Fitting an antibody to a Sphingopyxis DUF4287 protein

How can an antibody cover a patch of greasy side chains while also satisfying the polar groups around it? That was the problem posed by a largely helical site on the DUF4287 domain-containing protein from an unclassified Sphingopyxis, where methionines and aromatic rings lay among histidines, charged residues and exposed backbone. Burying hydrocarbon generally pays, but a polar group taken out of water needs a new partner.

The target sequence was: MMSFQAYLNNVEAKTGKSADELKAIAIDAGLADATGLAPGVKPGAVIDWLKRDFDLGHGHAMSIVAYIKGKRS

The starting binder, an antibody Fv, was: VH: QVQLKQSGAELVRPGASVKLSCKASGYDFNDYFHNWLKKRPGQGLEWIARILLFFDIIYYNENFKDKATLTAEKSSSNVYMQLSSLTSEDSAVYFCAREEFIEGVNRYKGLDVWGTGTTVTVSS VL: DIVMTQSQKFMSTSGGDRVSITCKTSQNVKNSLAWFQQKPGQSPKLLIYSASIRHTGVSDRFTGSGSGTEFIFTISYAQSEDLADYFCHQYNPTTQTFGAGTKLELK

The predicted pose of the binder on its target:
Amino acid sequence: MMSFQAYLNNVEAKTGKSADELKAIAIDAGLADATGLAPGVKPGAVIDWLKRDFDLGHGHAMSIVAYIKGKRS
Amino acid sequence: QVQLKQSGAELVRPGASVKLSCKASGYDFNDYFHNWLKKRPGQGLEWIARILLFFDIIYYNENFKDKATLTAEKSSSNVYMQLSSLTSEDSAVYFCAREEFIEGVNRYKGLDVWGTGTTVTVSS
Amino acid sequence: DIVMTQSQKFMSTSGGDRVSITCKTSQNVKNSLAWFQQKPGQSPKLLIYSASIRHTGVSDRFTGSGSGTEFIFTISYAQSEDLADYFCHQYNPTTQTFGAGTKLELK
């Protein structure tokens, strides 16, 4: 399995957006806040949104959910 | 050599809780999804939840969010599922199964390695 | 949830015949569809994933086809060891669902 940073680098290459930018978009969409997923929002909903709107594969979408939840390494 | 070993059968009373275990061997446990599934006679399989430790992500089927809780112990390569507030509807065989994960533009693979199942019987 | 429909609960074989099982999904799952075999008292065995890719060690008598919402699983010539339950499984959204199964029996 690739490193966590490699996942984030691939996400940026695929979407043109950094993990920070995708988190900001998720916050604007009501899916997240500064500390994690918004209340009542499930990881699956965010993953499906990332796959649908940003054309990410499942693993890359999961890396962004992990980033939103605070994973950095 | 790749295998999932599940804990033994459980006979429990209504209202109790039970904790089932699934031990992985022969592979890096953190790099795979581990799923829990329910099978009752005459019914299809029901997916309960899955966990991927690499990303610290747990997905629950909405129908099981108040019934099942997944945890894991990295040092022993164990995944656990606790079932709470047991009723006769919880009597079933419970399987754990791993799900291979492929990176990049890779697609999900199916559930390729299964445990032998743990029978839970809830008796009044 | 994505509903998985296997329209035939039972199918019969005399041996040596071609058997086809259909799985319809309530939403587009692209190619994220697997087929399993389960015999009594055993855990399920993965046969086909990604709609059409045989899992390692699975006989080429087993094939899968389709995409989107309609999928077909085929046994090219059925043998006595193929008597089992067969069910489809979707894994495209983050929740997973299973077909109720089709039992292959002797005529």

All structures and binding outcomes here came from computation, not measurement. Residues were numbered sequentially along each chain, rather than by an antibody convention. Each variant was made from, and compared with, the best design up to that point, called the template.

The first variant combined heavy L52A and I57L in CDR-H2 with light P93K in CDR-L3, and it ranked far better than the start. At heavy 52, alanine only grazed target M62, which leucine had pressed against. Heavy L57 still lay against target M62 and V65 and now reached K69 too. Light K93 sat near target R52, an unpromising pairing of positive charges. Elsewhere, heavy R50 gained a hydrogen bond to target H58, and heavy D56 exchanged a backbone hydrogen bond to target K69 for a salt bridge with K71. CDR-H2 may have settled more comfortably, but no single replacement could take the credit. All three entered the template.

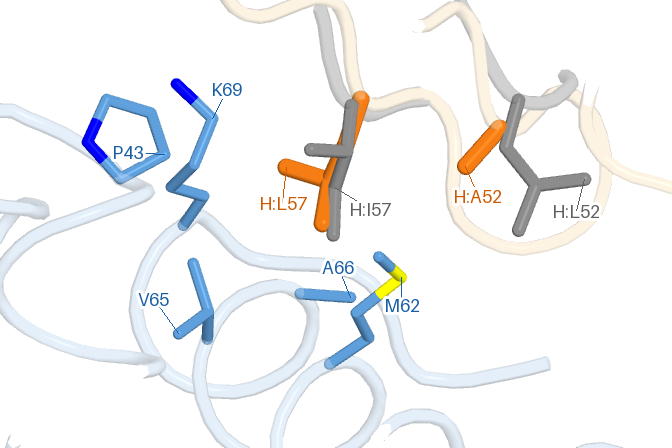
Heavy I57L and L52A are shown near target M62, V65 and K69, with old side chains in gray, new ones in orange and target residues in blue. The close-ups each come from a single predicted structure, whose polar contacts are dashed; only those that persist from model to model count as bonds in the text.

Heavy F55S, Y59L and F101S came next and were strongly disfavored by the calculation. In the template, heavy F55 had nestled among target F4, Y7, G59, M62, S63 and A66. Heavy Y59 had covered target P43, I47 and M62 and hydrogen bonded to H58, while heavy F101 had met target M1 and Y7. The variant could not be placed reliably, perhaps because so much aromatic surface vanished at once.

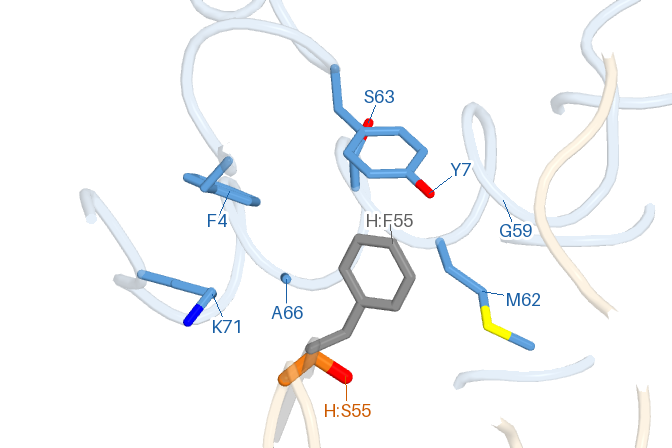
Heavy F55S is laid onto the template's pose beside target F4, Y7 and M62.

Heavy Y32F, in CDR-H1, ranked about the same, and the template kept its tyrosine. Neither ring made lasting contact with the target, so the hydroxyl apparently mattered little to the interface.

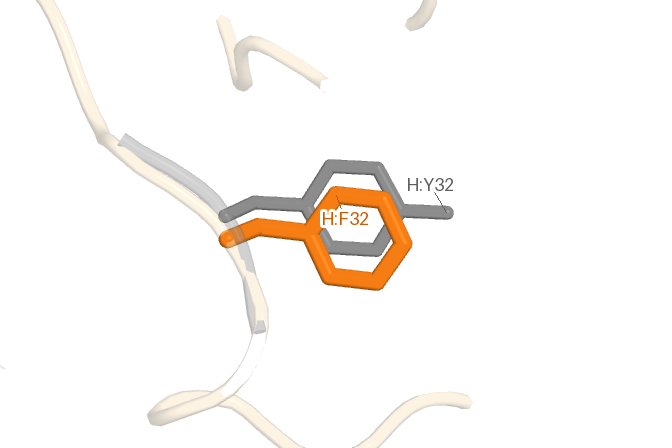
Heavy Y32F is shown with no target residue close enough to draw.

With light T94N, the design was predicted to bind more weakly. This CDR-L3 threonine had hydrogen bonded to the backbone of target G44 and to D48 while resting against I47 and H58. Asparagine kept only contact with target G44 and the bond from its own backbone to D48, and heavy Y59 lost its bond to target H58. Polarity alone seemed insufficient, since the longer amide did not reproduce the hydroxyl's bonds.

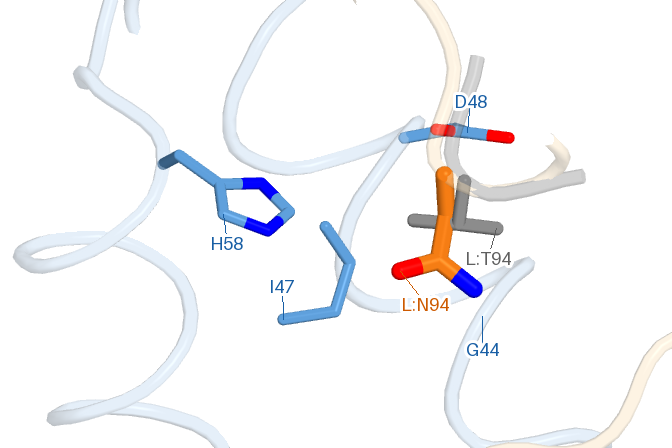
Light T94N is shown with target G44, I47, D48 and H58.

Heavy F101T, in CDR-H3, was favored by the calculation and joined the template. The phenylalanine had leaned on target M1 and Y7, which the smaller threonine merely brushed, and the salt bridge from heavy D56 to target K71 disappeared. These losses did not explain the gain, but the ring was evidently dispensable.

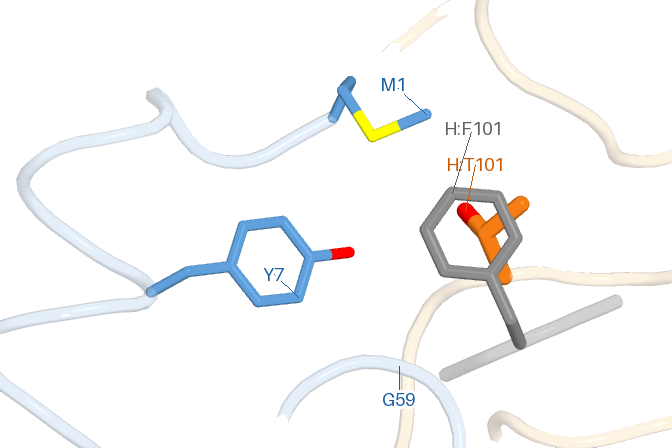
Heavy F101T is shown beside target M1, Y7 and G59.

A variant with heavy R50S, F55Q and I58E, all in CDR-H2, ranked far worse. Serine gave up the arginine's hydrogen bond to target H58 and its contact with M62. Glutamine found a hydrogen bond to target S63 but left the rings of F4 and Y7, and the glutamate scarcely reached target P43. The new polar bond probably could not repay what was lost.

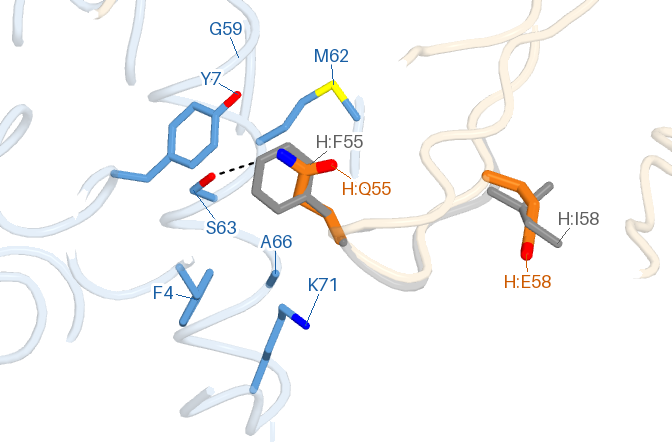
Heavy F55Q and I58E are shown with target F4, Y7, M62 and S63.

Heavy F55L alone was predicted to bind far more weakly. Leucine retained target F4, M62 and S63 but lost Y7 and A66. Heavy L57 picked up target A66 and heavy D56 regained its salt bridge, yet neither made up the difference. The pocket appeared to need more than hydrophobicity, most likely the reach and flat face of a ring.

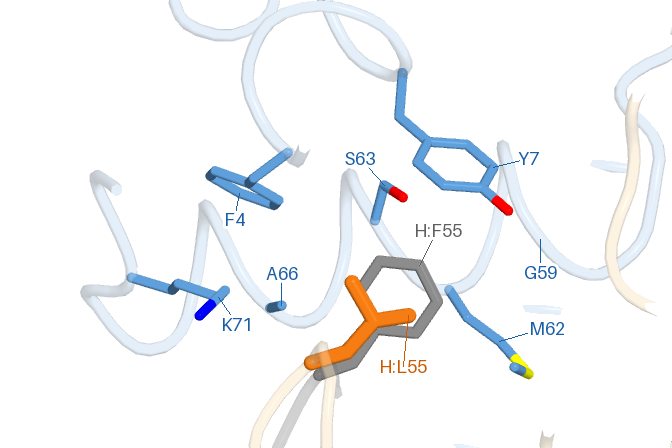
Heavy F55L is shown among target F4, Y7, M62, S63 and A66.

Together, heavy D31A, A52M and F55W left the design far less likely to bind, by the model. Heavy D31 had contacted target M1, and heavy A52 and F55 had both bordered target M62. No trustworthy arrangement emerged for the variant, so crowding by two larger side chains around that methionine remained a guess.

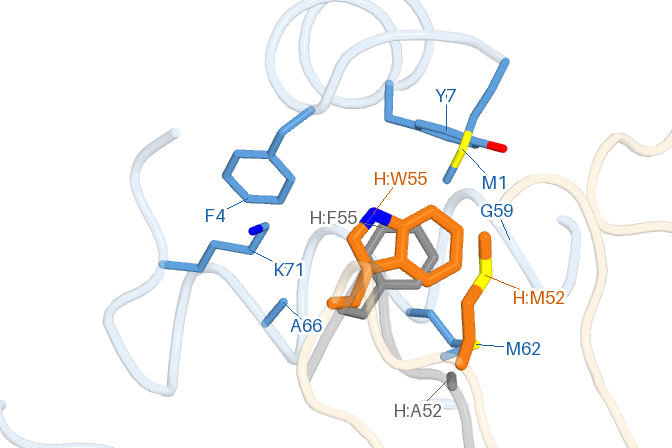
Heavy F55W and A52M are shown near target F4, Y7, M62 and A66.

Heavy F33R, Y59I and E103D, one in each heavy-chain CDR, were predicted to bind much worse. They put a charge where a ring had met target M62, removed the tyrosine bonded to target H58, and shortened the acid bonded to target H60. Any of these could have hurt, and the modelled complex was too uncertain to say which.

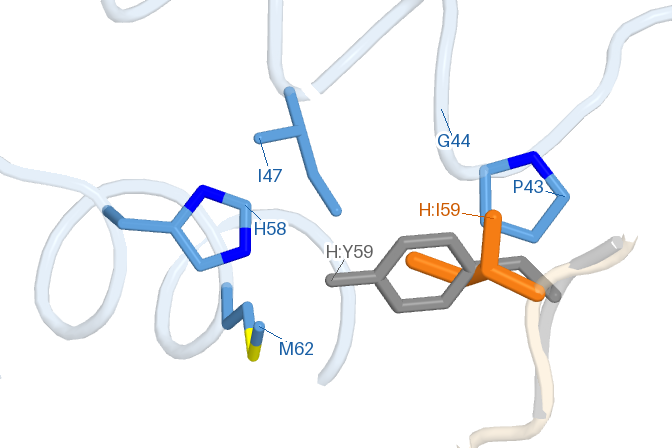
Heavy Y59I is laid onto the template's pose near target P43, I47, H58 and M62.

The next variant joined heavy N30W, F54Y and E103Y with light T94N, and it ranked far worse. Heavy N30 had only skimmed target M1, whereas heavy F54 had spread across target M1, S3, F4 and Y7, and heavy E103 had bonded to target H60. The new contacts could not be established. Light T94N had already been costly alone, and the added bulk may have compounded it.

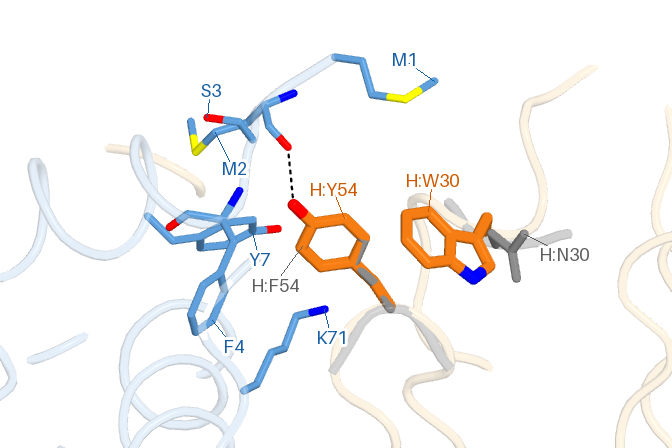
Heavy F54Y and N30W are shown with target M1, S3, F4 and Y7.

Light T94L, taken singly, was strongly disfavored by the calculation. Leucine made only glancing contacts with target G44, I47, D48, K51 and M62, and all of the threonine's hydrogen bonds were gone. A larger, purely hydrocarbon side chain presumably left the target's backbone and carboxylate there without a partner.

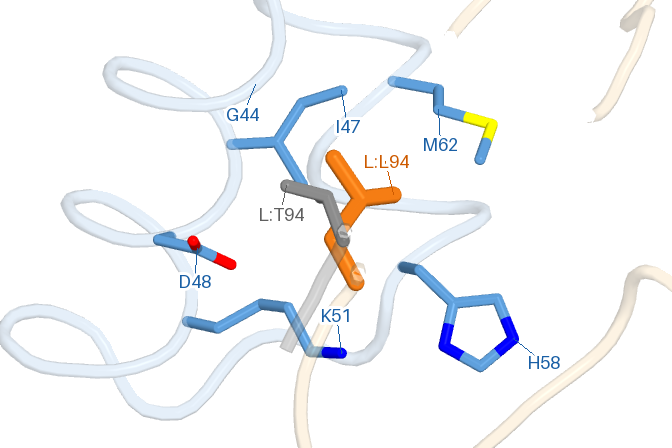
Light T94L is shown among target G44, I47, D48 and K51.

Heavy N30I, F33V and N106D with light T94S were predicted to bind more tightly, and this variant became the template. Heavy N106, in CDR-H3, had made no persistent contact, but aspartate hydrogen bonded to the backbone of target G57, G59 and H60, and also to the H60 side chain. These residues lay where a loop entered a helix, a place where free backbone NH groups often welcome a carboxylate. Light S94 preserved the threonine's hydrogen bonds while giving up target I47 and H58. Heavy I30 lost touch with the target, and heavy V33 only grazed target M62. The aspartate was a plausible source of the gain, although it was never tested alone.

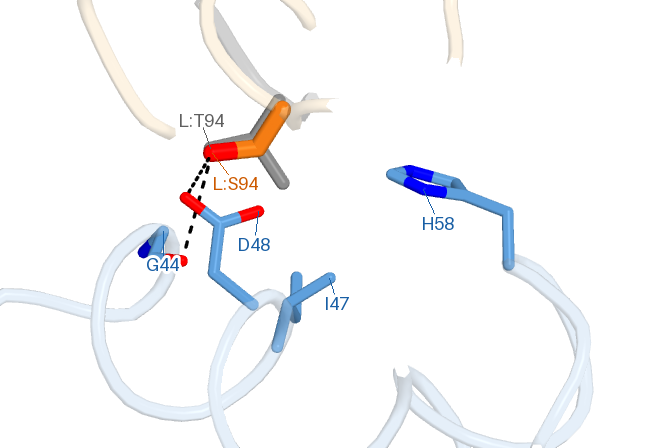
Light T94S is shown with target G44, I47, D48 and H58.

Heavy F54M, G104Q and D106G, combined with light S94Y, ranked far worse. Methionine traded the ring's broad coverage of the target's N-terminus for faint contacts, glycine erased the aspartate's hydrogen bonds, and glutamine found no partner. Light Y94 reached target I47 and H58 but lost the serine's side-chain bonds, while heavy Y59 lost its bond to target H58. Several anchors seemed to have loosened together.

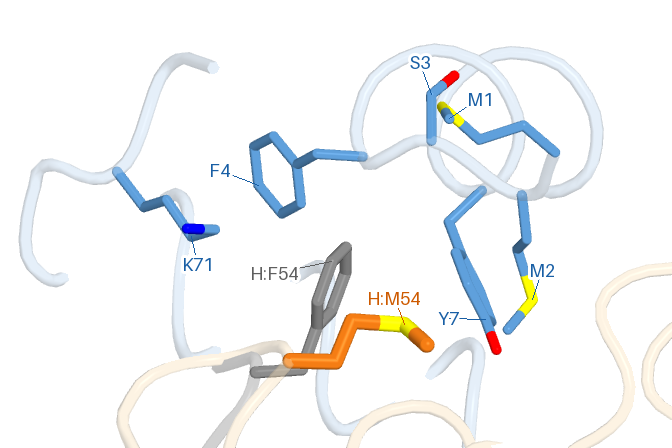
Heavy F54M is shown near target M1, M2, F4, Y7 and K71.

With heavy F54V and G104S and light N92K, the design was less likely to bind, by the model. Heavy S104 brushed target M2 and N10 as glycine had, and light K92 kept the backbone hydrogen bond to target K51. Valine, however, surrendered target M1, S3, F4 and Y7 and the backbone bond to K71, which made it the leading suspect.

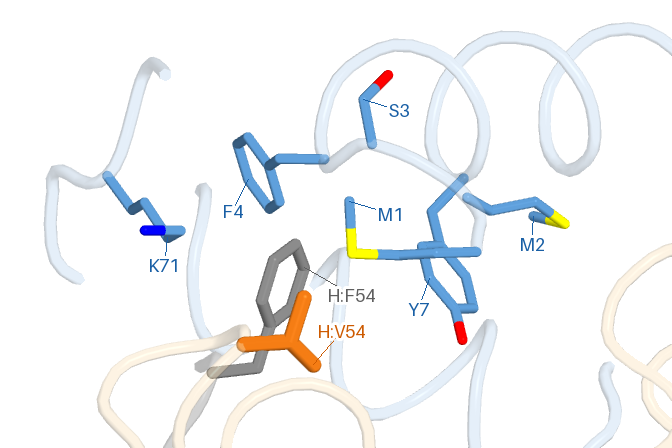
Heavy F54V is shown beside target M1, S3, F4, Y7 and K71.

The combination of heavy F55L with light N92W and S94R was predicted to bind far worse. It yielded no dependable structure. The leucine had been damaging by itself, and arginine removed the hydroxyl that had served target G44 and D48, so the tryptophan's effect could not be separated out.

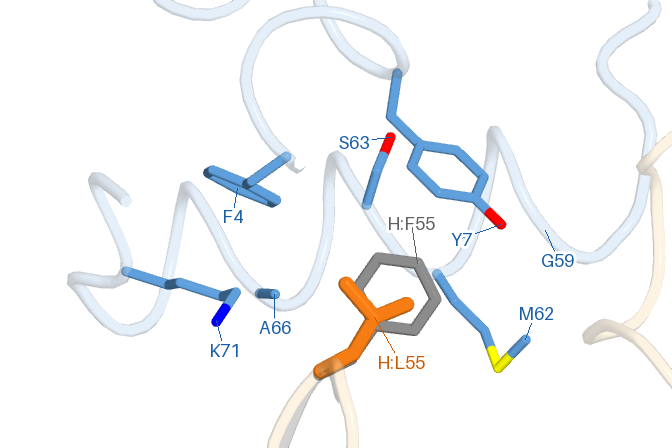
Heavy F55L is laid onto the template's pose among target F4, Y7, M62 and A66.

Heavy V33T and L57I with light N92S and K93E were disfavored by the calculation. Heavy T33 and light S92 behaved much like their predecessors. Isoleucine kept target M62 and V65 but exchanged K69 for P43. Light K93 had rested against target D48, which glutamate hardly reached. Repulsion between the two acids, or the altered branching at heavy 57, may have been responsible.

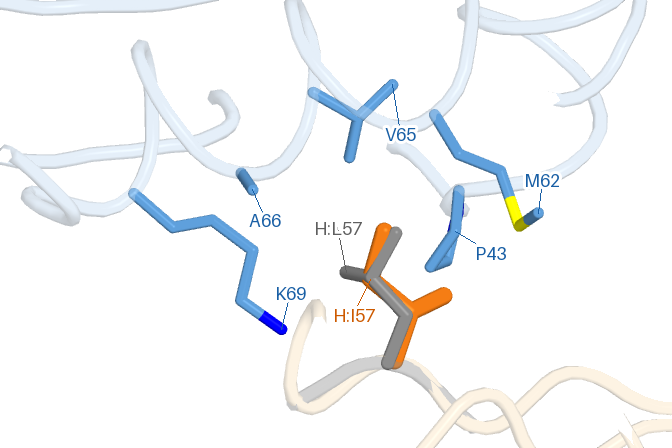
Heavy L57I is shown with target P43, M62, V65 and K69.

Heavy F55Y ranked worse than the template. Tyrosine added a hydrogen bond to the backbone of target G59 but lost Y7, while heavy A52 eased away from target M62 and heavy F54 from target S3. Accommodating the hydroxyl probably shifted the ring at a cost greater than the bond was worth.

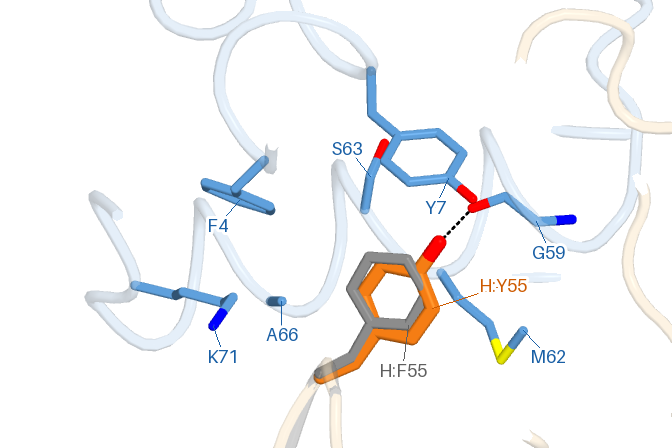
Heavy F55Y is shown among target F4, Y7, G59 and M62.

The best design overall was therefore the template carrying heavy N30I, F33V, L52A, I57L, F101T and N106D with light P93K and T94S. It ranked far better than the start, and its interface was predicted with confidence.

Its sequence was: VH: QVQLKQSGAELVRPGASVKLSCKASGYDFIDYVHNWLKKRPGQGLEWIARIALFFDLIYYNENFKDKATLTAEKSSSNVYMQLSSLTSEDSAVYFCAREETIEGVDRYKGLDVWGTGTTVTVSS VL: DIVMTQSQKFMSTSGGDRVSITCKTSQNVKNSLAWFQQKPGQSPKLLIYSASIRHTGVSDRFTGSGSGTEFIFTISYAQSEDLADYFCHQYNKSTQTFGAGTKLELK

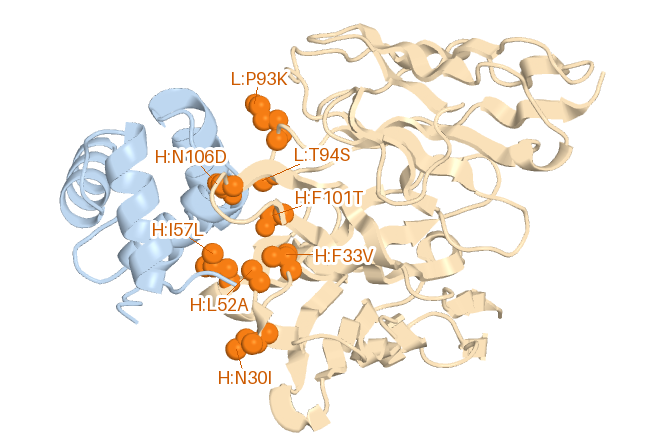
The whole final complex is shown with the target in pale blue, the binder in pale orange and the side chains that differ from the start as orange spheres.

What the predictions favored was a closely fitted hydrophobic center in CDR-H2. The clearest preference was for phenylalanine at heavy 55, against target F4, Y7, M62, S63 and A66. Evidence from combined replacements also supported phenylalanine at heavy 54 over the target's N-terminus, a small residue at heavy 52, leucine at heavy 57, and heavy R50 and Y59 as hydrogen-bond partners for target H58. Around that center, the predictions favored short polar side chains: serine or threonine at light 94 for target G44 and D48, and probably aspartate at heavy 106 for the backbone of target G57, G59 and H60.

They argued against shrinking, enlarging or adding polarity to the ring at heavy 55, against aliphatic substitutes at heavy 54, and against anything larger than threonine at light 94. Nor was every contact worth pursuing. The ring at heavy 101 was better replaced, and the salt bridge from heavy D56 to target K71 appeared in favored and disfavored variants alike.